# Tuning a minibinder against a flavodoxin domain

The target was a flavodoxin domain-containing protein from Methanomicrobiaceae. The site combined a helical stretch with neighboring loops, and the binder was an 86-residue miniprotein.

Target sequence: MNNRILVIYATKYGATEGIATAIAEGLRKQGREVDVRNVKDVFDITGYSAVIIGSPIYYGKVLPELVAFVSLHKNMLHEIPVIGFLSGYSLLDISPEKKQAASAAFDQILEHIELRDIGYFAGKISEEHLSFKDKAVMKIIGAKPGDYRNREAAVIWAQGLIDLCLLQL

Starting binder: SMTMLEKIINFLKEVKEEFGSDVDLDGLETEEDVINAIKRLKKSIAGKPGSDEMAVVFDFLLEIVEMMKDGKKDEAEAELMFAVPD

A model of the two together, with the target as the first chain:
Amino acid sequence: MNNRILVIYATKYGATEGIATAIAEGLRKQGREVDVRNVKDVFDITGYSAVIIGSPIYYGKVLPELVAFVSLHKNMLHEIPVIGFLSGYSLLDISPEKKQAASAAFDQILEHIELRDIGYFAGKISEEHLSFKDKAVMKIIGAKPGDYRNREAAVIWAQGLIDLCLLQL
Amino acid sequence: SMTMLEKIINFLKEVKEEFGSDVDLDGLETEEDVINAIKRLKKSIAGKPGSDEMAVVFDFLLEIVEMMKDGKKDEAEAELMFAVPD
Repeated sequence: MNNRILVIYATKYGATEGIATAIAEGLRKQGREVDVRNVKDVFDITGYSAVIIGSPIYYGKVLPELVAFVSLHKNMLHEIPVIGFLSGYSLLDISPEKKQAASAAFDQILEHIELRDIGYFAGKISEEHLSFKDKAVMKIIGAKPGDYRNREAAVIWAQGLIDLCLLQL
Repeated sequence: SMTMLEKIINFLKEVKEEFGSDVDLDGLETEEDVINAIKRLKKSIAGKPGSDEMAVVFDFLLEIVEMMKDGKKDEAEAELMFAVPD
């Protein structure tokens, strides 16, 4: 009963869902019951022993619907472990310095709650969704279209979270 | 290896060549130098095919480099580095 975990993801074009399902697989391999939900479909978090929240980084921030969700549910989120994850192309070759820069994407979340850990995962860039400005940014940072997600990294990271879920309030 | 300011400078040089601008982009070292270069290049290419779309990019880069100049380099780099859509 007290091993139910909710994995919540925000996404713009769907790539972050794949990371969320890999995280759920890792937790299930460790004996946990896991629900995976798009943040826009989550209305009630009653009955979960821990929550994992994730978003792509877009212009240095998590998506606004994740911030709104956390603001709405902050009283309940204070009572259980909350863990974050981020996706983005620039997380492909993550260093301690890049982790520090990327973690600022959670600043608006951190105004409301604490996060016990943050996972950092490479994302996906689809040509069909790129504006002129997106293409210019990609040229500046040296990014190319492609699916850079590493499912195995997300599974392994999630398997290591078991101790965080055991630290129930 | 290359700083974010250097990456922006290289991008400006590519835009200069693409649009055939005469703006001098040599010797840019500071955020203020780059801000002034973006403004000059934006004016130089105005009215040419594709310049309206490029002006949107320049306005974004001006915001980024202004943040860097104001001591918000980590925030500016994060905004640029993570501007690519999911």

The binder's first and third helices lay against the target's Phe132 to Ile140, while its fourth helix and tail reached toward the loops bearing Tyr13 and Tyr59. All structures and effects on binding described here were computed, not measured. Each design was built from, and compared with, the best so far: the current lead.

## 1. Glu53Lys, Leu80Lys and Val84Met

Together, these changes were computed to be unfavorable. Lys53 and Met84 still touched the target, but Lys80, in the fourth helix, gave up leucine's contact with the target's Val137. The binder's Phe82 also lost its backbone hydrogen bond to the target's Tyr59. Replacing a hydrophobic contact with a charge may have unsettled this region.

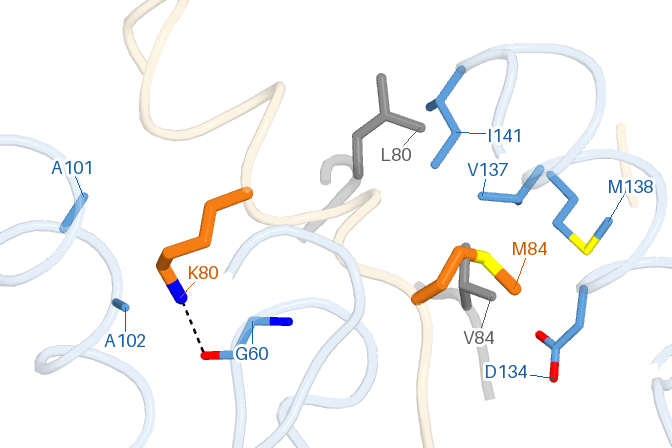
Val84Met and Leu80Lys near the target's Ala101, Val137 and Met138, with old side chains gray, new ones orange and target residues blue. Here and below, any dashes link polar atoms that lie close in one sampled model; the text follows the consensus of the predictions, so the two can differ.

## 2. Ile8Tyr, Val57Glu and Ala83Trp

This design was computed to be strongly unfavorable. Val57 had rested against the target's Phe132, Lys133 and Ala136, and Ala83 against its Tyr59 and Val137. Added charge or bulk could have disrupted either fit, but the new binder could not be placed reliably, leaving the cause uncertain.

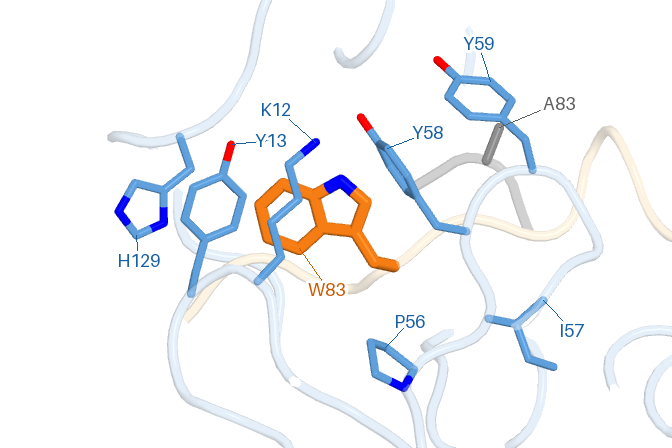
Ala83Trp laid onto the earlier design's pose, near the target's Tyr13, Tyr58 and Tyr59.

## 3. Ile8Trp, Leu61Met and Asp86Trp

The combined effect was computed to be very unfavorable. Trp8 reached the target's Ile140, but Met61 lost that contact. At the binder's tip, Trp86 exchanged aspartate's hydrogen bonds to the target's Thr11 and Thr16 for contacts around Tyr89 and Ile125, perhaps a poor trade.

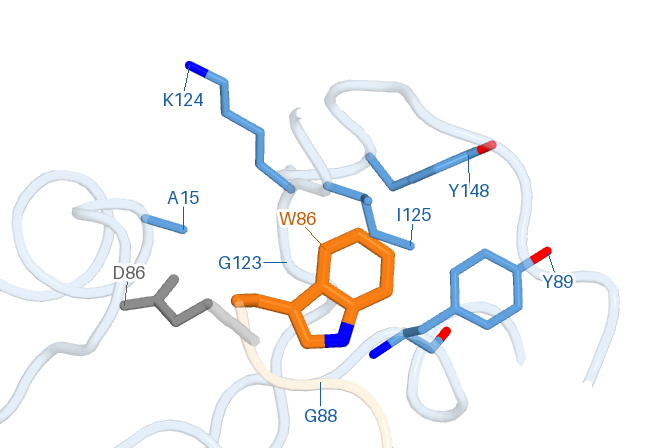
Asp86Trp beside the target's Tyr89, Lys124 and Ile125.

## 4. Glu79Lys

Reversing this charge in the fourth helix was computed to be unfavorable. Glu79 had leaned against the target's Tyr59, whereas lysine found no lasting partner. The third helix also lost contacts with the target's Phe132, suggesting a wider shift.

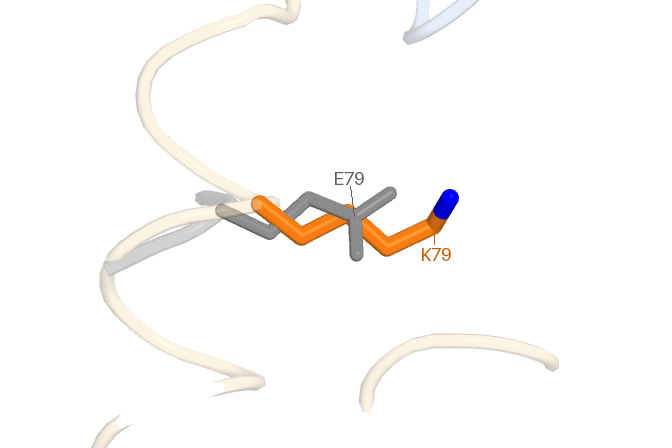
Glu79Lys, with the old binder laid onto the new pose and no target residue close enough to draw.

## 5. Glu79Lys and Phe82Met

This pair was computed to be roughly neutral, leaving the current lead in place. Met82 kept phenylalanine's contacts with the target's Ile57 and Leu91 and formed backbone hydrogen bonds to both Tyr59 and Gly60. Since Glu79Lys alone had fared worse, the flexible, hydrophobic methionine apparently compensated for it.

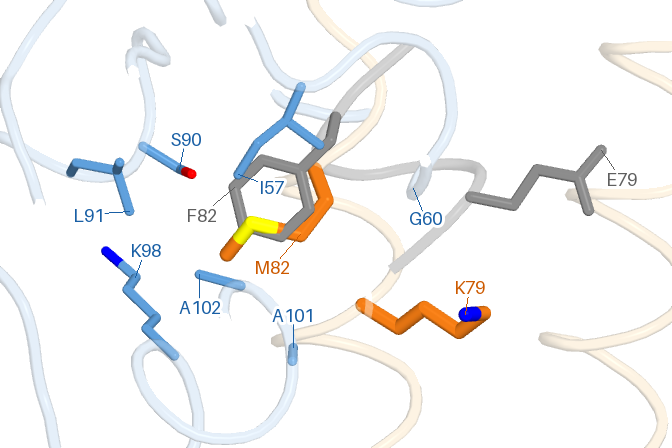
Phe82Met and Glu79Lys near the target's Ile57, Gly60, Leu91 and Ala101.

## 6. Phe11Asn

On its own, this first-helix change was computed to be strongly unfavorable. Phenylalanine had covered the target's Ala136, Lys139 and Ile140, while asparagine reached only Ile140. A small polar side chain probably left too much of this largely nonpolar patch uncovered.

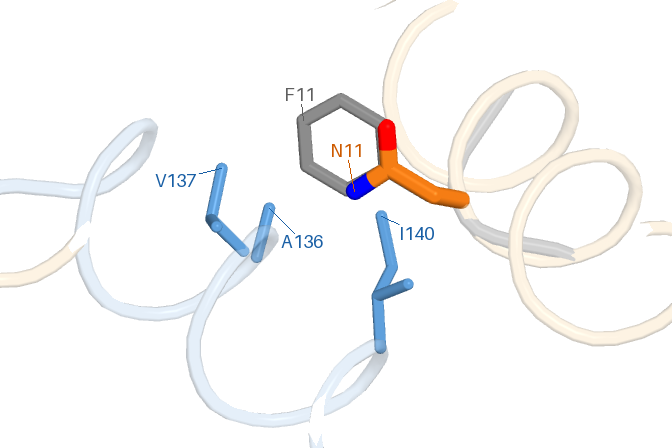
Phe11Asn near the target's Ala136, Val137 and Ile140, with the old binder laid onto the new pose.

## 7. Met54Arg and Phe82Tyr

The result was computed to be about neutral, and neither change was kept. Arg54 stayed against the target's Phe132. Tyr82 moved away from the target's Leu91, Ala101 and Ala102 but retained Ile57 and the backbone bond to Tyr59, which may explain why it was tolerated.

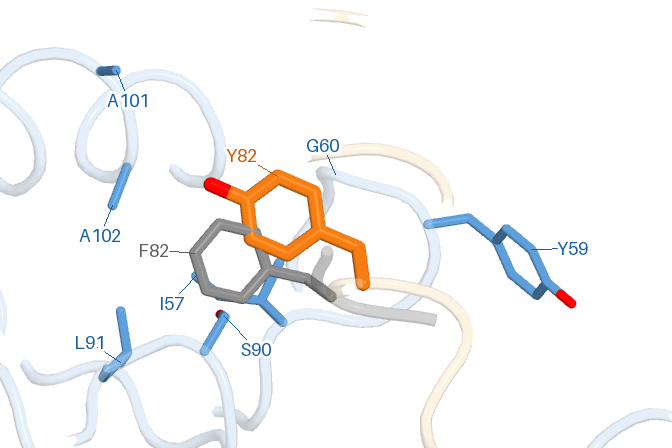
Phe82Tyr among the target's Ile57, Tyr59, Ser90 and Leu91.

## 8. Met4Phe, Phe11Tyr and Glu53Ala

These changes were computed to be favorable, and all three entered the current lead. Tyr11 covered the same target residues as phenylalanine, Ala53 still met the target's Phe132, and Phe4 only grazed its Ile141. Removing a charge beside an aromatic ring might have helped, but these contacts did not explain the gain.

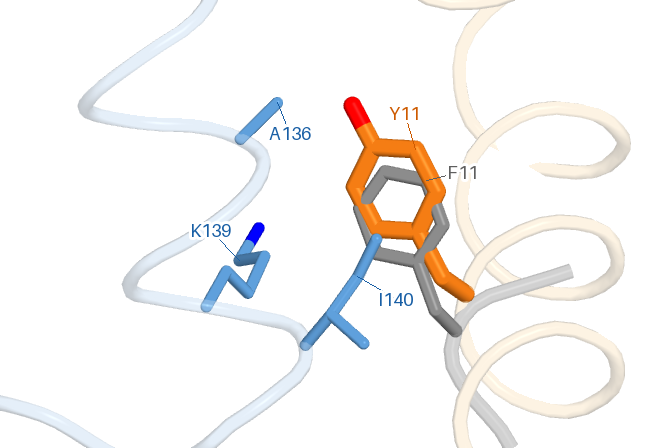
Phe11Tyr against the target's Ala136, Lys139 and Ile140.

## 9. Tyr11His, Glu79Ser and Asp86Pro

The trio was computed to be markedly unfavorable. His11, like asparagine earlier, reached only the target's Ile140, and Ser79 lost the target's Tyr59. Proline, which has neither a polar side chain nor a backbone NH, gave up Asp86's hydrogen bonds to the target loop around Thr11. Each loss could have contributed.

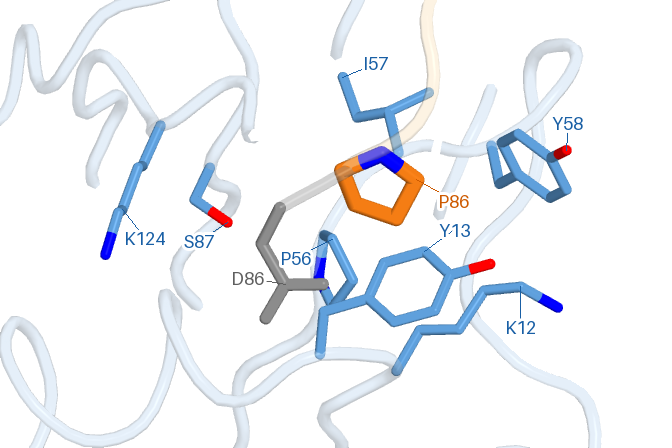
Asp86Pro near the target's Lys12, Pro56 and Tyr58.

## 10. Val57Ile, Phe60Leu and Phe82Pro

This combination was computed to be highly unfavorable. Ile57 preserved valine's contacts, but Leu60, also in the third helix, lost the target's Tyr59 and Val137. Pro82 left the target's Ile57 and Leu91, and the backbone bonds to Tyr59 and Gly60 disappeared. Proline's inability to donate a hydrogen bond was one likely factor.

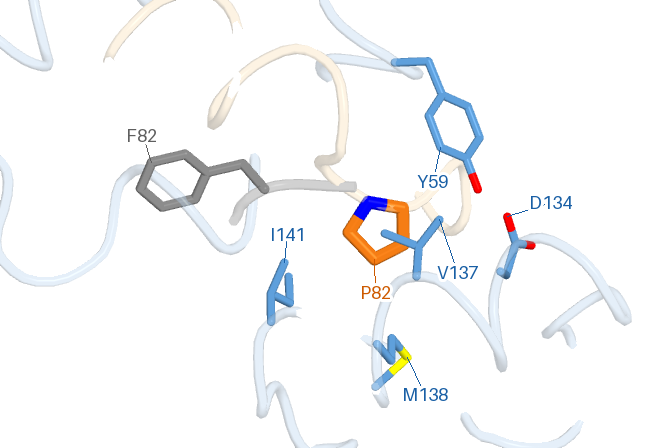
Phe82Pro near the target's Tyr59, Val137 and Met138, with the old binder laid onto the new pose.

## 11. Ile8Thr, Phe60His and Asp86Ser

Jointly, these changes were computed to be very unfavorable. Thr8 remained peripheral, while His60 kept the target's Lys133 but lost Tyr59 and Val137. Both histidine and leucine seemed unable to span the gap that phenylalanine filled. Ser86 merely brushed the loops where aspartate had made hydrogen bonds.

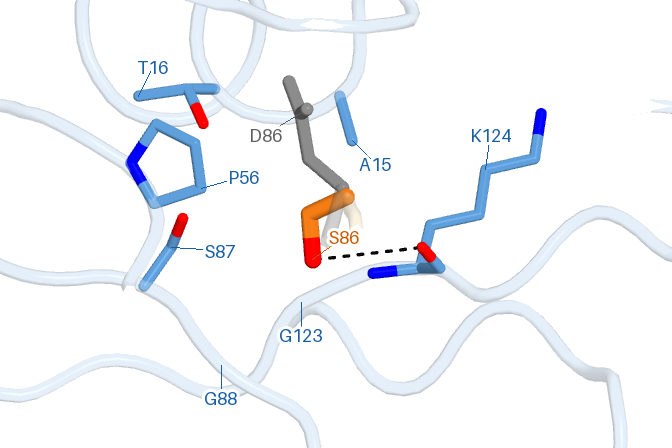
Asp86Ser near the target's Ala15, Thr16 and Pro56.

## 12. Val84Ile and Asp86Gln

This pair of tail changes was computed to be favorable and became part of the current lead. Ile84 added the target's Val137 to valine's contacts with Ile125 and Met138. Gln86 kept a backbone bond to the target's Tyr13 and formed hydrogen bonds to the backbone of Tyr89 and Lys124. Fuller hydrophobic contact and glutamine's longer reach may both have helped.

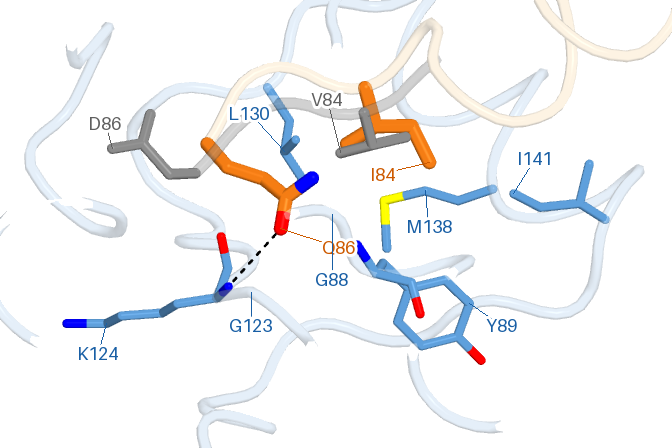
Asp86Gln and Val84Ile near the target's Tyr89, Lys124 and Met138.

## 13. Glu14Gln, Ala78Gln and Leu80Ser

The outcome was computed to be strongly unfavorable. Neutral Gln14 lost the salt bridge to the target's Lys139, Gln78 made only glancing contacts, and Ser80 scarcely reached the target's Val137. The design thus gave up both a charge pair and hydrophobic contact, and either could have mattered.

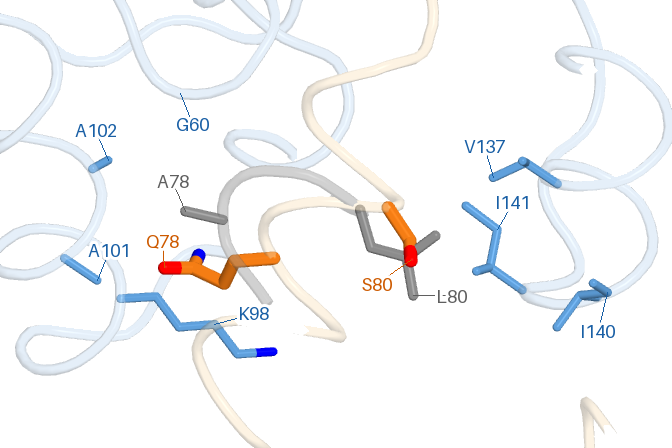
Ala78Gln and Leu80Ser near the target's Lys98, Ala101 and Val137.

## 14. Leu80Arg

This single change was computed to be heavily unfavorable. Arginine left the target's Val137 for Ala101, and the binder's Met81 lost its hydrogen bond with the target's Ser90. Alongside the lysine and serine designs, this suggested that position 80 needed a hydrophobic side chain to seat the fourth helix.

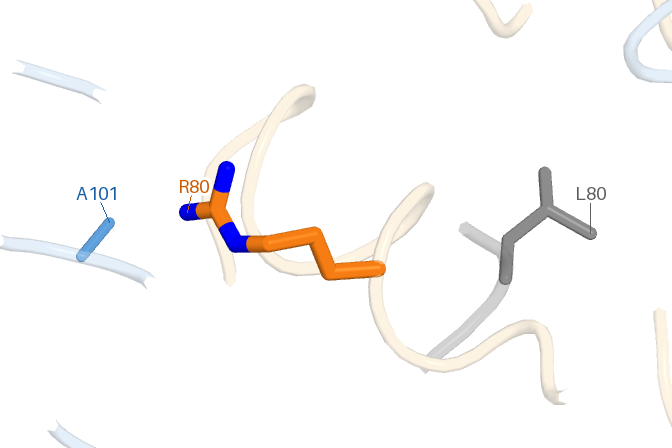
Leu80Arg beside the target's Ala101, with the old binder laid onto the new pose.

## 15. Glu79Tyr

Tyrosine here was computed to be favorable and joined the current lead. Like glutamate, it met the target's Tyr59, and the binder's Leu80 and Met81 now also reached the target's Ile141. An aromatic ring probably offered Tyr59 a better surface than glutamate, lysine or serine had.

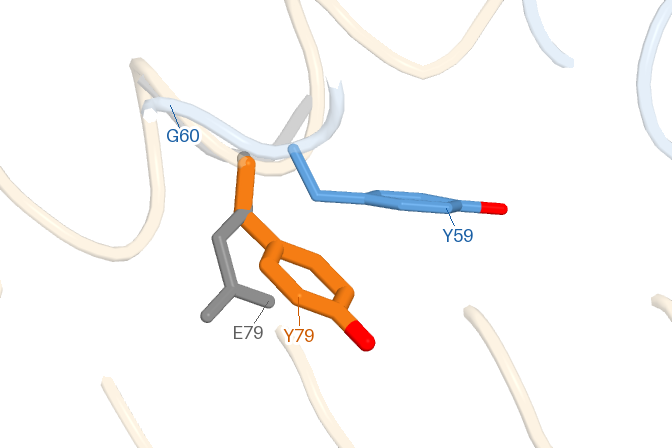
Glu79Tyr next to the target's Tyr59 and Gly60.

## 16. Tyr11Phe, Tyr79Glu and Gln86Asp

Restoring these starting residues was computed to be strongly unfavorable. Phe11 and Glu79 kept the same partners, while Asp86 bonded to the target's Ser87, Gly88 and Lys124 but lost Tyr89. The binder's Met81 also lost the target's Ile141. The result agreed with the benefit of Tyr79 but did not separate the three changes.

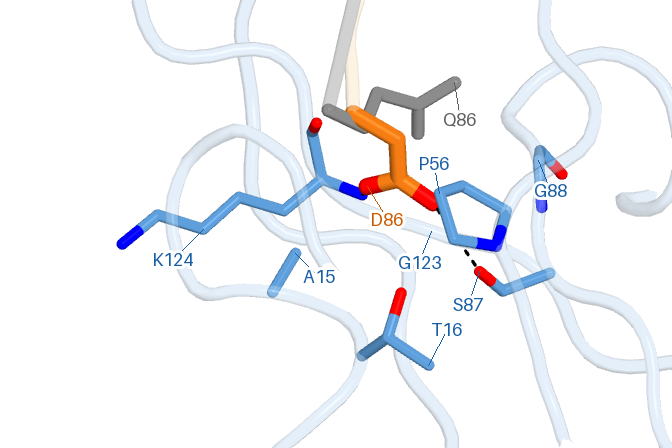
Gln86Asp near the target's Ser87, Gly88 and Lys124.

## What this target wants

Design 15 was the best overall and was computed to be far more favorable than the start, with a confidently predicted interface. It carried Met4Phe, Phe11Tyr, Glu53Ala, Glu79Tyr, Val84Ile and Asp86Gln.

Final binder: SMTFLEKIINYLKEVKEEFGSDVDLDGLETEEDVINAIKRLKKSIAGKPGSDAMAVVFDFLLEIVEMMKDGKKDEAEAYLMFAIPQ

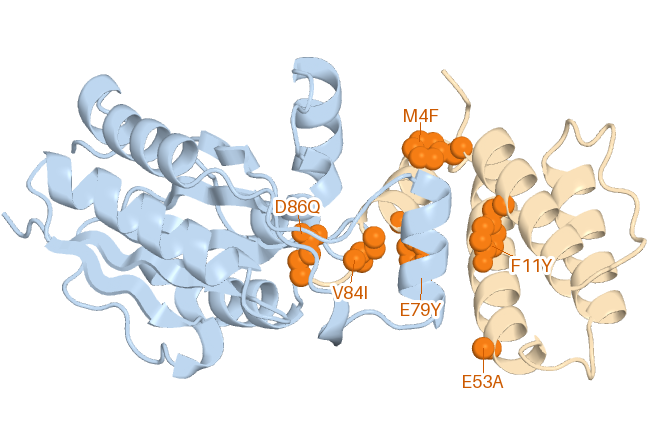
The final complex, with the target pale blue, the binder pale orange and side chains that differ from the start as orange spheres.

The predictions favored hydrophobic cover for the target's helical stretch and Tyr59. The clearest evidence, from single changes, supported a large aromatic at binder position 11, tyrosine at 79 and leucine at 80.

Combined changes pointed more tentatively to phenylalanine at 60, small nonpolar residues at 57 and 83, and isoleucine at 84. Position 82 accepted phenylalanine, methionine or tyrosine, each preserving the backbone bond to the target's Tyr59. At 86, the best design used glutamine to hydrogen-bond to the target's backbone.

The predictions argued against small polar residues at binder position 11, lysine alone at 79, and charged or polar residues at 80. Proline at 82, leucine or histidine at 60, and tryptophan, proline or serine at 86 also looked best avoided, though each was tried only alongside other changes.